# Mutating a nanobody against a Sphingomonadales toxin

Target toxin sequence (possibly a single domain): MSFKGQNVDLTLAVEEDLAEIWRYSFDRWGIKKADSYFDNLVACCEKIGDCGVRSKATEGLPLGVEVMRCQEHYIFFMPDDRSIILAILHGSMDMLHHVKDRL

Starting nanobody sequence: QVQLQESGGGLVQAGGSLRLSCAASGGTSSIGNVGWFRQAPGKEREFVAASRLRFGITYYADSVRGRFTISRDNAKNTVYLEMNSLKPEDTAVYYCAATLRLPASLVDLSDYAFWGQGTQVTVSS

The site was largely helical, with hydrophobic target residues such as Leu18, Trp22 and Phe38 lying among the acidic Glu15, Asp35 and Asp39. The nanobody met it mainly through its CDR2 and CDR3 loops. Residues are numbered sequentially along each chain, not by an antibody scheme.

All structures and binding changes were predicted by computation, not measured. Each variant was built from and compared with the reference, the best design so far, initially the starting nanobody.

## Arg54Tyr, Tyr59Trp and Ala104Asn

Mutating arginine 54 to tyrosine, tyrosine 59 to tryptophan and alanine 104 to asparagine made predicted binding far weaker. In CDR2, Arg54 had formed a salt bridge with target Glu15, and Tyr59 had rested against target Phe26 and Ile31. In CDR3, the Ala104 backbone had hydrogen-bonded to target Asp39. The variant could not be placed reliably, and no single mutation could be blamed.

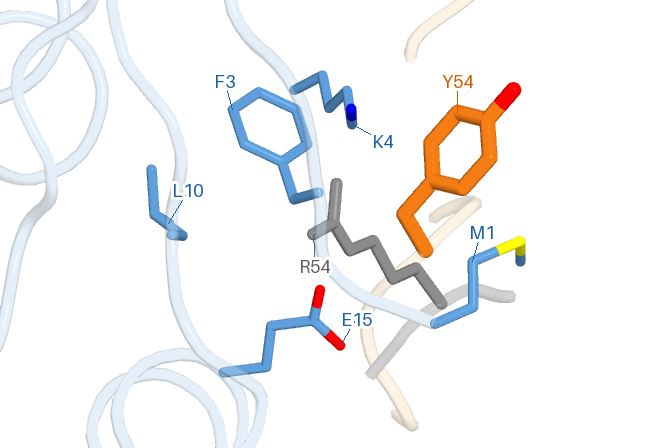
Arg54Tyr near target Leu10 and Glu15, with the old side chain gray, the new one orange and target residues blue. Dashes in these pictures mark polar contacts in a single prediction; the text counts only contacts that most of the models share.

## Arg54Lys, Pro103Arg and Ser105Thr

With arginine 54 changed to lysine, proline 103 to arginine and serine 105 to threonine, the modelled interface deteriorated. Lys54 kept the positive charge but lost the salt bridge to target Glu15. In CDR3, Arg103 found no lasting partner, and Thr105 touched target Asp35 without serine's hydrogen bond. Neighbouring binder residues Leu102 and Ala104 also lost contacts.

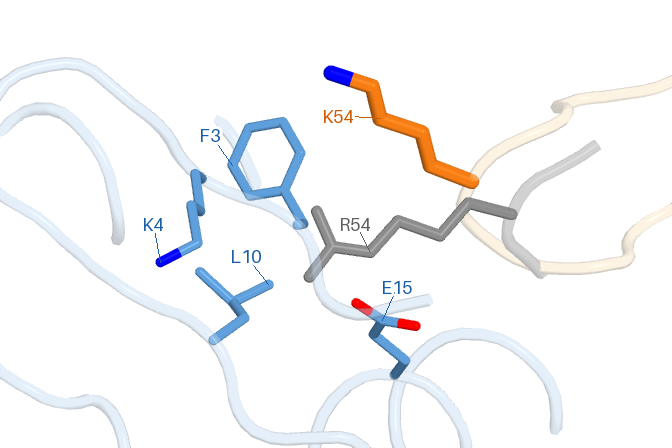
Arg54Lys with target Leu10 and Glu15.

## Arg52Tyr

Changing arginine 52 to tyrosine in CDR2 gave a much poorer predicted binder. Tyrosine still lay against target Phe38, but the salt bridges to target Asp35 and Asp39 became hydrogen bonds, and binder Leu102 and Leu106 lost some packing. These aspartates probably favored a positive partner over a neutral hydroxyl.

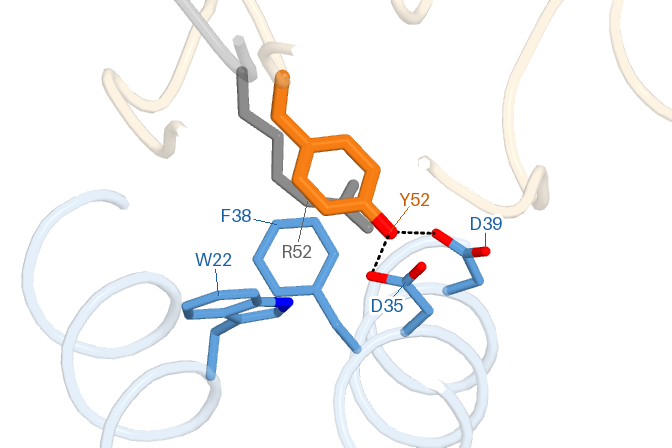
Arg52Tyr among target Trp22, Asp35, Phe38 and Asp39.

## Pro103Arg

On its own, proline 103 to arginine improved the modelled interface, and this variant became the reference. Proline had only grazed target Asp39, whereas arginine stretched along target Asp39, Val42 and Ala43 and formed a salt bridge with Glu46. Binder Arg54 gained packing and a hydrogen bond to the backbone of target Leu10, although binder Leu102 and Leu106 gave up some contacts.

Arginine's long aliphatic stem and charged tip apparently suited a nonpolar patch ending in an acid. The earlier setback with Arg103 therefore pointed to its companions, Lys54, Thr105 or both.

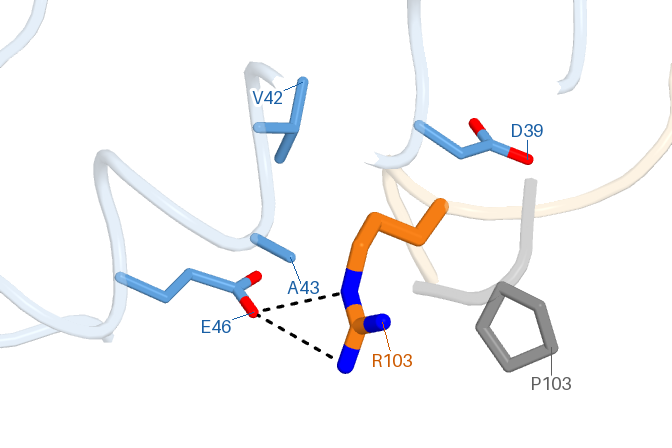
Pro103Arg beside target Asp39, Val42, Ala43 and Glu46.

## Leu102Met

Computed binding hardly moved on mutating leucine 102 to methionine, so leucine stayed. It had sat against target Phe3 and Val42, while methionine made only glancing contacts, suggesting that this CDR3 packing contributed little.

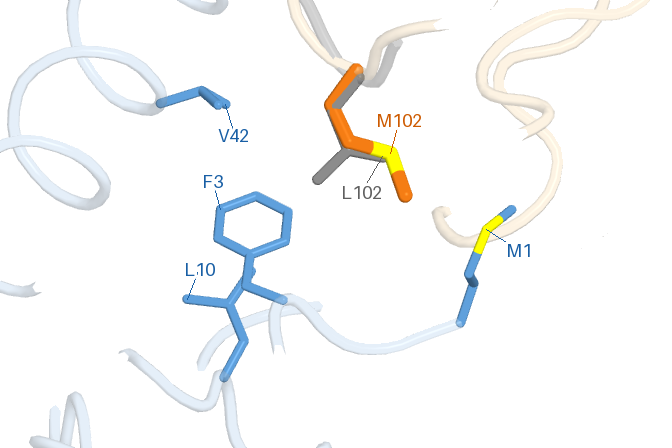
Leu102Met with target Met1, Phe3, Leu10 and Val42.

## Ala104Leu

The variant taking alanine 104 to leucine scored far below the reference. Both residues only brushed target Asp39, so the contacts did not explain the loss. The CDR3 loop may have tolerated extra bulk poorly here.

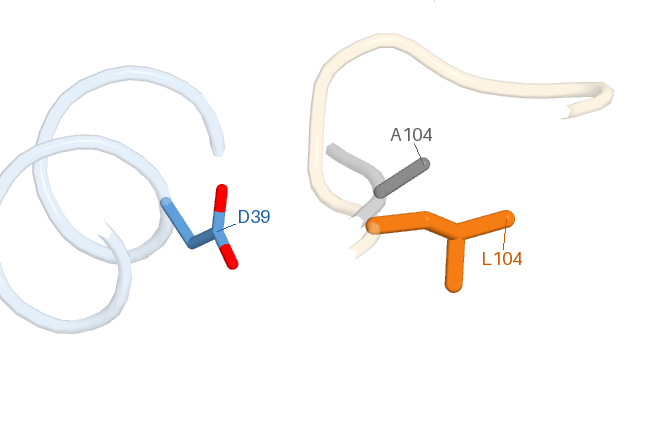
Ala104Leu next to target Asp39.

## Gly32Glu, Val107Thr and Leu109Glu

Together, glycine 32 to glutamate, valine 107 to threonine and leucine 109 to glutamate left predicted binding about level and were not kept. Position 32 in CDR1 and the two CDR3 positions touched the target lightly at most, before and after. Binder Arg54 and Phe55 lost their contacts with target Leu10 at no evident net cost.

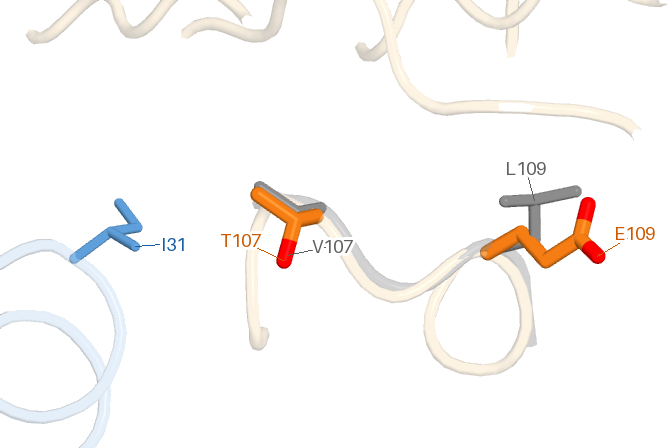
Val107Thr and Leu109Glu with target Ile31.

## Ser30Asp, Tyr59Asp and Ser105Tyr

Computed binding went down sharply after serine 30 was mutated to aspartate, tyrosine 59 to aspartate and serine 105 to tyrosine. No dependable bound arrangement emerged. Ser30 had lacked a steady contact and Ser105 had only skimmed target Asp35, whereas Tyr59 had leaned on target Phe26 and Ile31. Losing that ring, adding negative charge against an acidic site or crowding CDR3 could each have contributed.

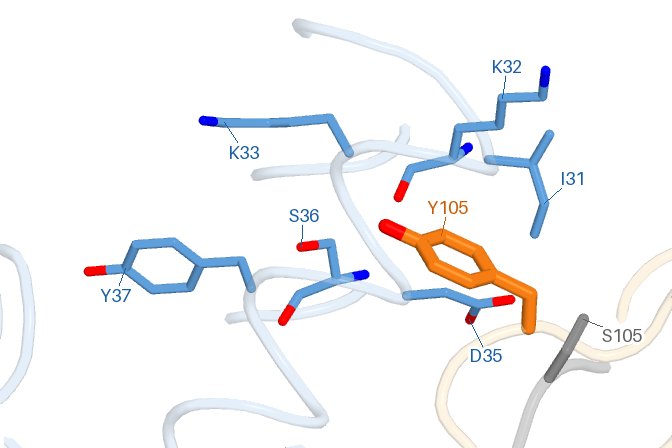
Ser105Tyr near target Ile31, Asp35 and Ser36, with the variant laid onto the reference pose.

## Arg54Phe

Mutating arginine 54 to phenylalanine made the modelled interface deteriorate severely. The ring met target Met1, but the salt bridge to target Glu15 and the hydrogen bond to the target Leu10 backbone disappeared. Hydrophobic contact seemed a poor substitute for arginine's charged, hydrogen-donating tip.

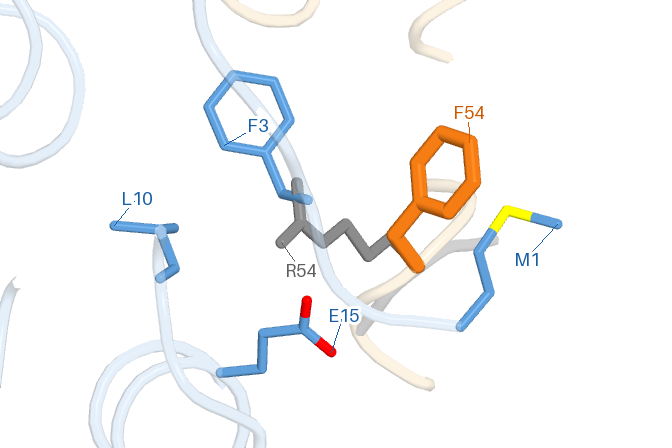
Arg54Phe with target Met1, Phe3, Leu10 and Glu15.

## Tyr59Ser

Predicted binding was much weaker with tyrosine 59 changed to serine. The short side chain no longer reached target Phe26 and scarcely met target Ile31. Since serine retained a hydroxyl, the aromatic ring was probably what this hydrophobic patch needed.

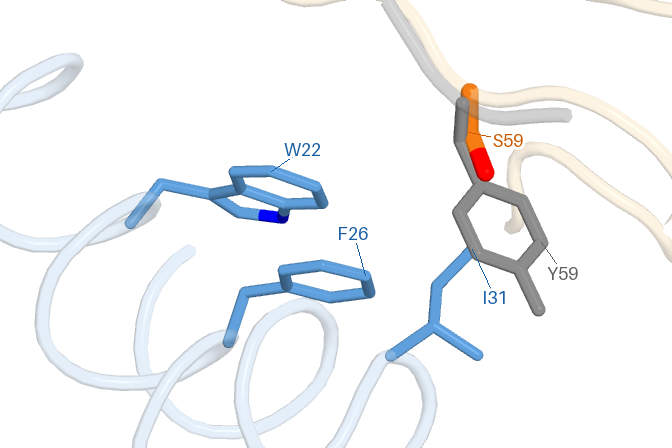
Tyr59Ser beside target Trp22, Phe26 and Ile31.

## Arg52Trp, Phe55Ile and Leu102Phe

A variant combining arginine 52 to tryptophan, phenylalanine 55 to isoleucine and leucine 102 to phenylalanine scored far below the reference, and its position on the target was uncertain. It removed the charge facing target Asp35 and Asp39 and the ring nestled among target Leu10, Glu15, Leu18 and Phe38, while enlarging a CDR3 residue. These effects could not be separated.

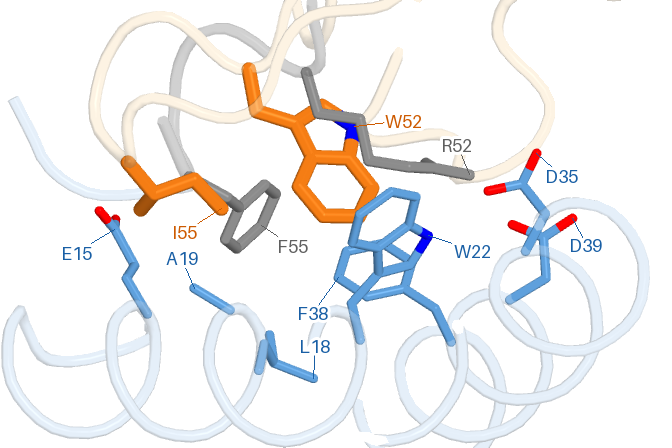
Phe55Ile and Arg52Trp with target Glu15, Leu18, Asp35, Phe38 and Asp39.

## Ser29Asn

Changing serine 29 to asparagine made no appreciable difference to computed binding, and the reference stood. Neither residue at this CDR1 position held a steady contact with the target.

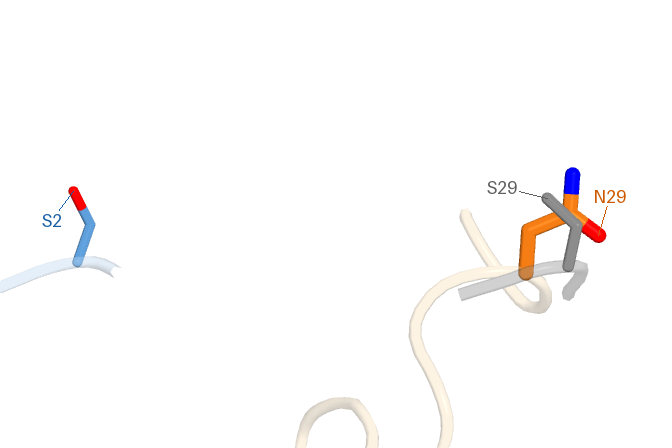
Ser29Asn near target Ser2.

## Ser29Asp

Serine 29 to aspartate scored about the same as the reference and was not carried forward. Aspartate also found no stable partner, so a negative charge seemed tolerable at this peripheral position.

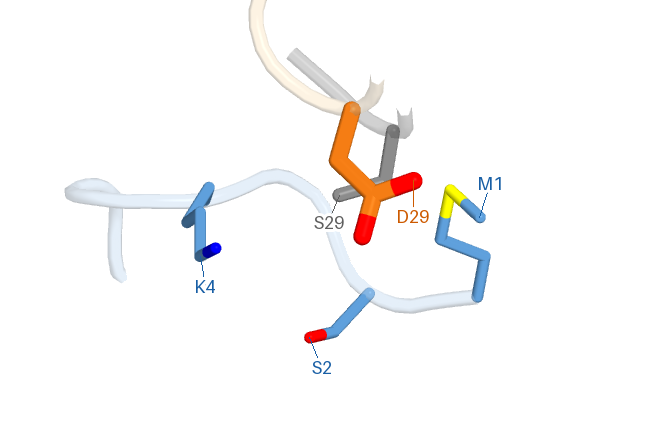
Ser29Asp near target Met1, Ser2 and Lys4.

## Arg54Asn, Ile57Leu and Ser105Asp

Mutating arginine 54 to asparagine, isoleucine 57 to leucine and serine 105 to aspartate produced a far poorer predicted binder, with no trustworthy model of the complex. Asparagine could not supply the charge that had paired with target Glu15, leucine reshaped a hydrophobic contact, and aspartate might have repelled target Asp35. Their individual shares remained unknown.

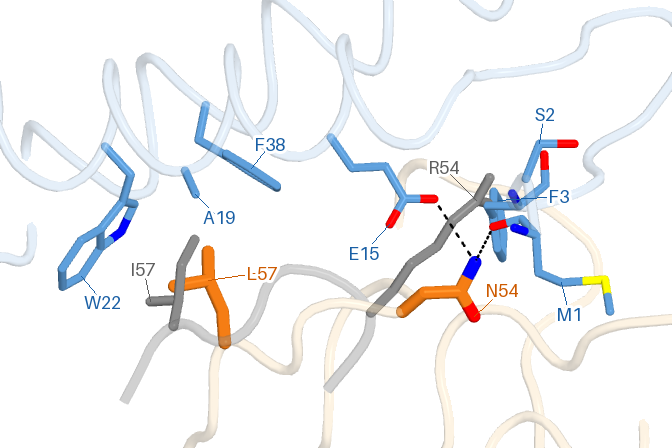
Arg54Asn and Ile57Leu with target Glu15, Ala19, Trp22 and Phe38.

## Ile57Ser

Computed binding fell steeply when isoleucine 57 was changed to serine. This CDR2 isoleucine had fitted against target Ala19, Trp22 and Phe38, and without it the nanobody had no reliable placement. A small polar residue presumably could not cover that nonpolar surface.

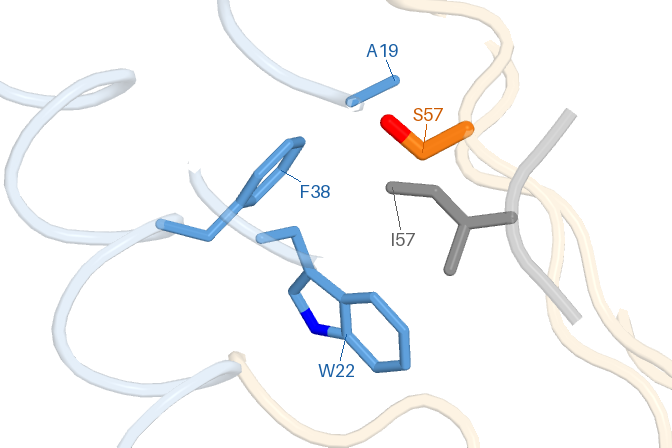
Ile57Ser with target Ala19, Trp22 and Phe38.

## Thr28Ala, Ala104Gly and Asp111Ser

Predicted binding was stronger with threonine 28 mutated to alanine, alanine 104 to glycine and aspartate 111 to serine, and all three entered the reference. The Gly104 backbone hydrogen-bonded to target Asp39, which alanine had only brushed in the preceding reference. Meanwhile, binder Leu102 drew away from target Val42, and binder Leu106 from target Trp22.

Glycine's flexibility may have let CDR3 settle against the helix, consistent with the poor result for leucine there. Positions 28 and 111 made no steady contact before or after, but removing Asp111 could have eased repulsion from the acidic site. None of these mutations was tested alone.

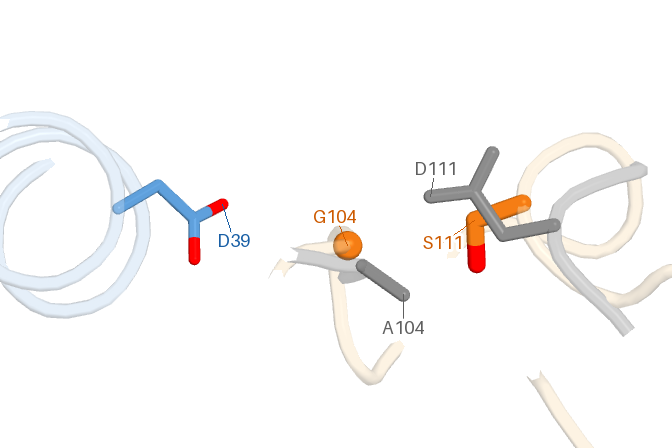
Ala104Gly and Asp111Ser with target Asp39.

## Gly56Gln

The modelled interface was about as good after mutating glycine 56 to glutamine, and glycine was retained. The added CDR2 side chain merely grazed target Arg23, where glycine had made no lasting contact.

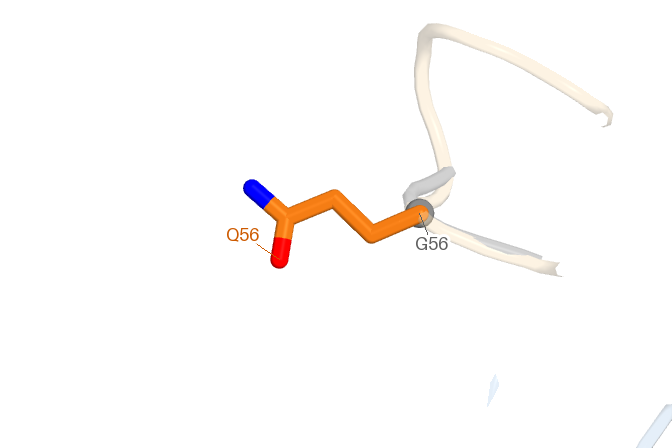
Gly56Gln, with no target residue close enough to be drawn.

## The final design

The best design carried Thr28Ala, Pro103Arg, Ala104Gly and Asp111Ser. It was a far better predicted binder than the starting nanobody, with a confidently modelled interface.

Final sequence: QVQLQESGGGLVQAGGSLRLSCAASGGASSIGNVGWFRQAPGKEREFVAASRLRFGITYYADSVRGRFTISRDNAKNTVYLEMNSLKPEDTAVYYCAATLRLRGSLVDLSSYAFWGQGTQVTVSS

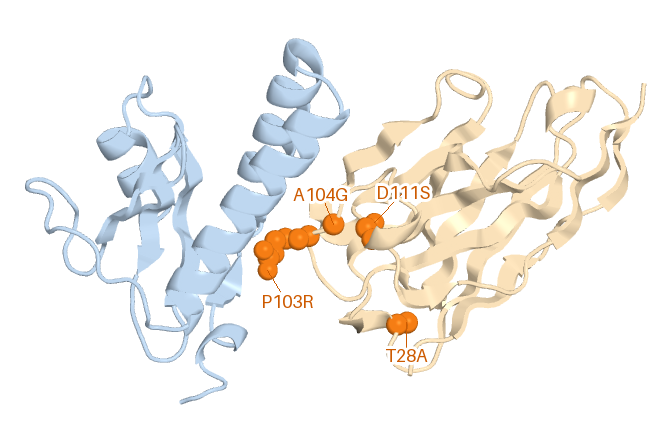
The final complex, with the target pale blue, the binder pale orange and side chains that differ from the start as orange spheres.

## What the predictions favored

The predictions favored arginines facing the target's acids: binder Arg52 with target Asp35 and Asp39, binder Arg54 with target Glu15, and binder Arg103 with target Glu46. They also favored substantial hydrophobic side chains in CDR2, with Ile57 on target Ala19, Trp22 and Phe38, and aromatic Tyr59 on target Phe26 and Ile31. Binder Phe55 covered target Leu10, Leu18 and Phe38, though it was never mutated alone. In CDR3, the backbones of Gly104 and Leu106 hydrogen-bonded to target Asp39 and Asp35, respectively.

The changes to avoid in the binder were neutral aromatics at 52 or 54, a small polar residue at 57 or 59, and bulk at 104. Mutations at peripheral positions such as 29 and 56 made little predicted difference.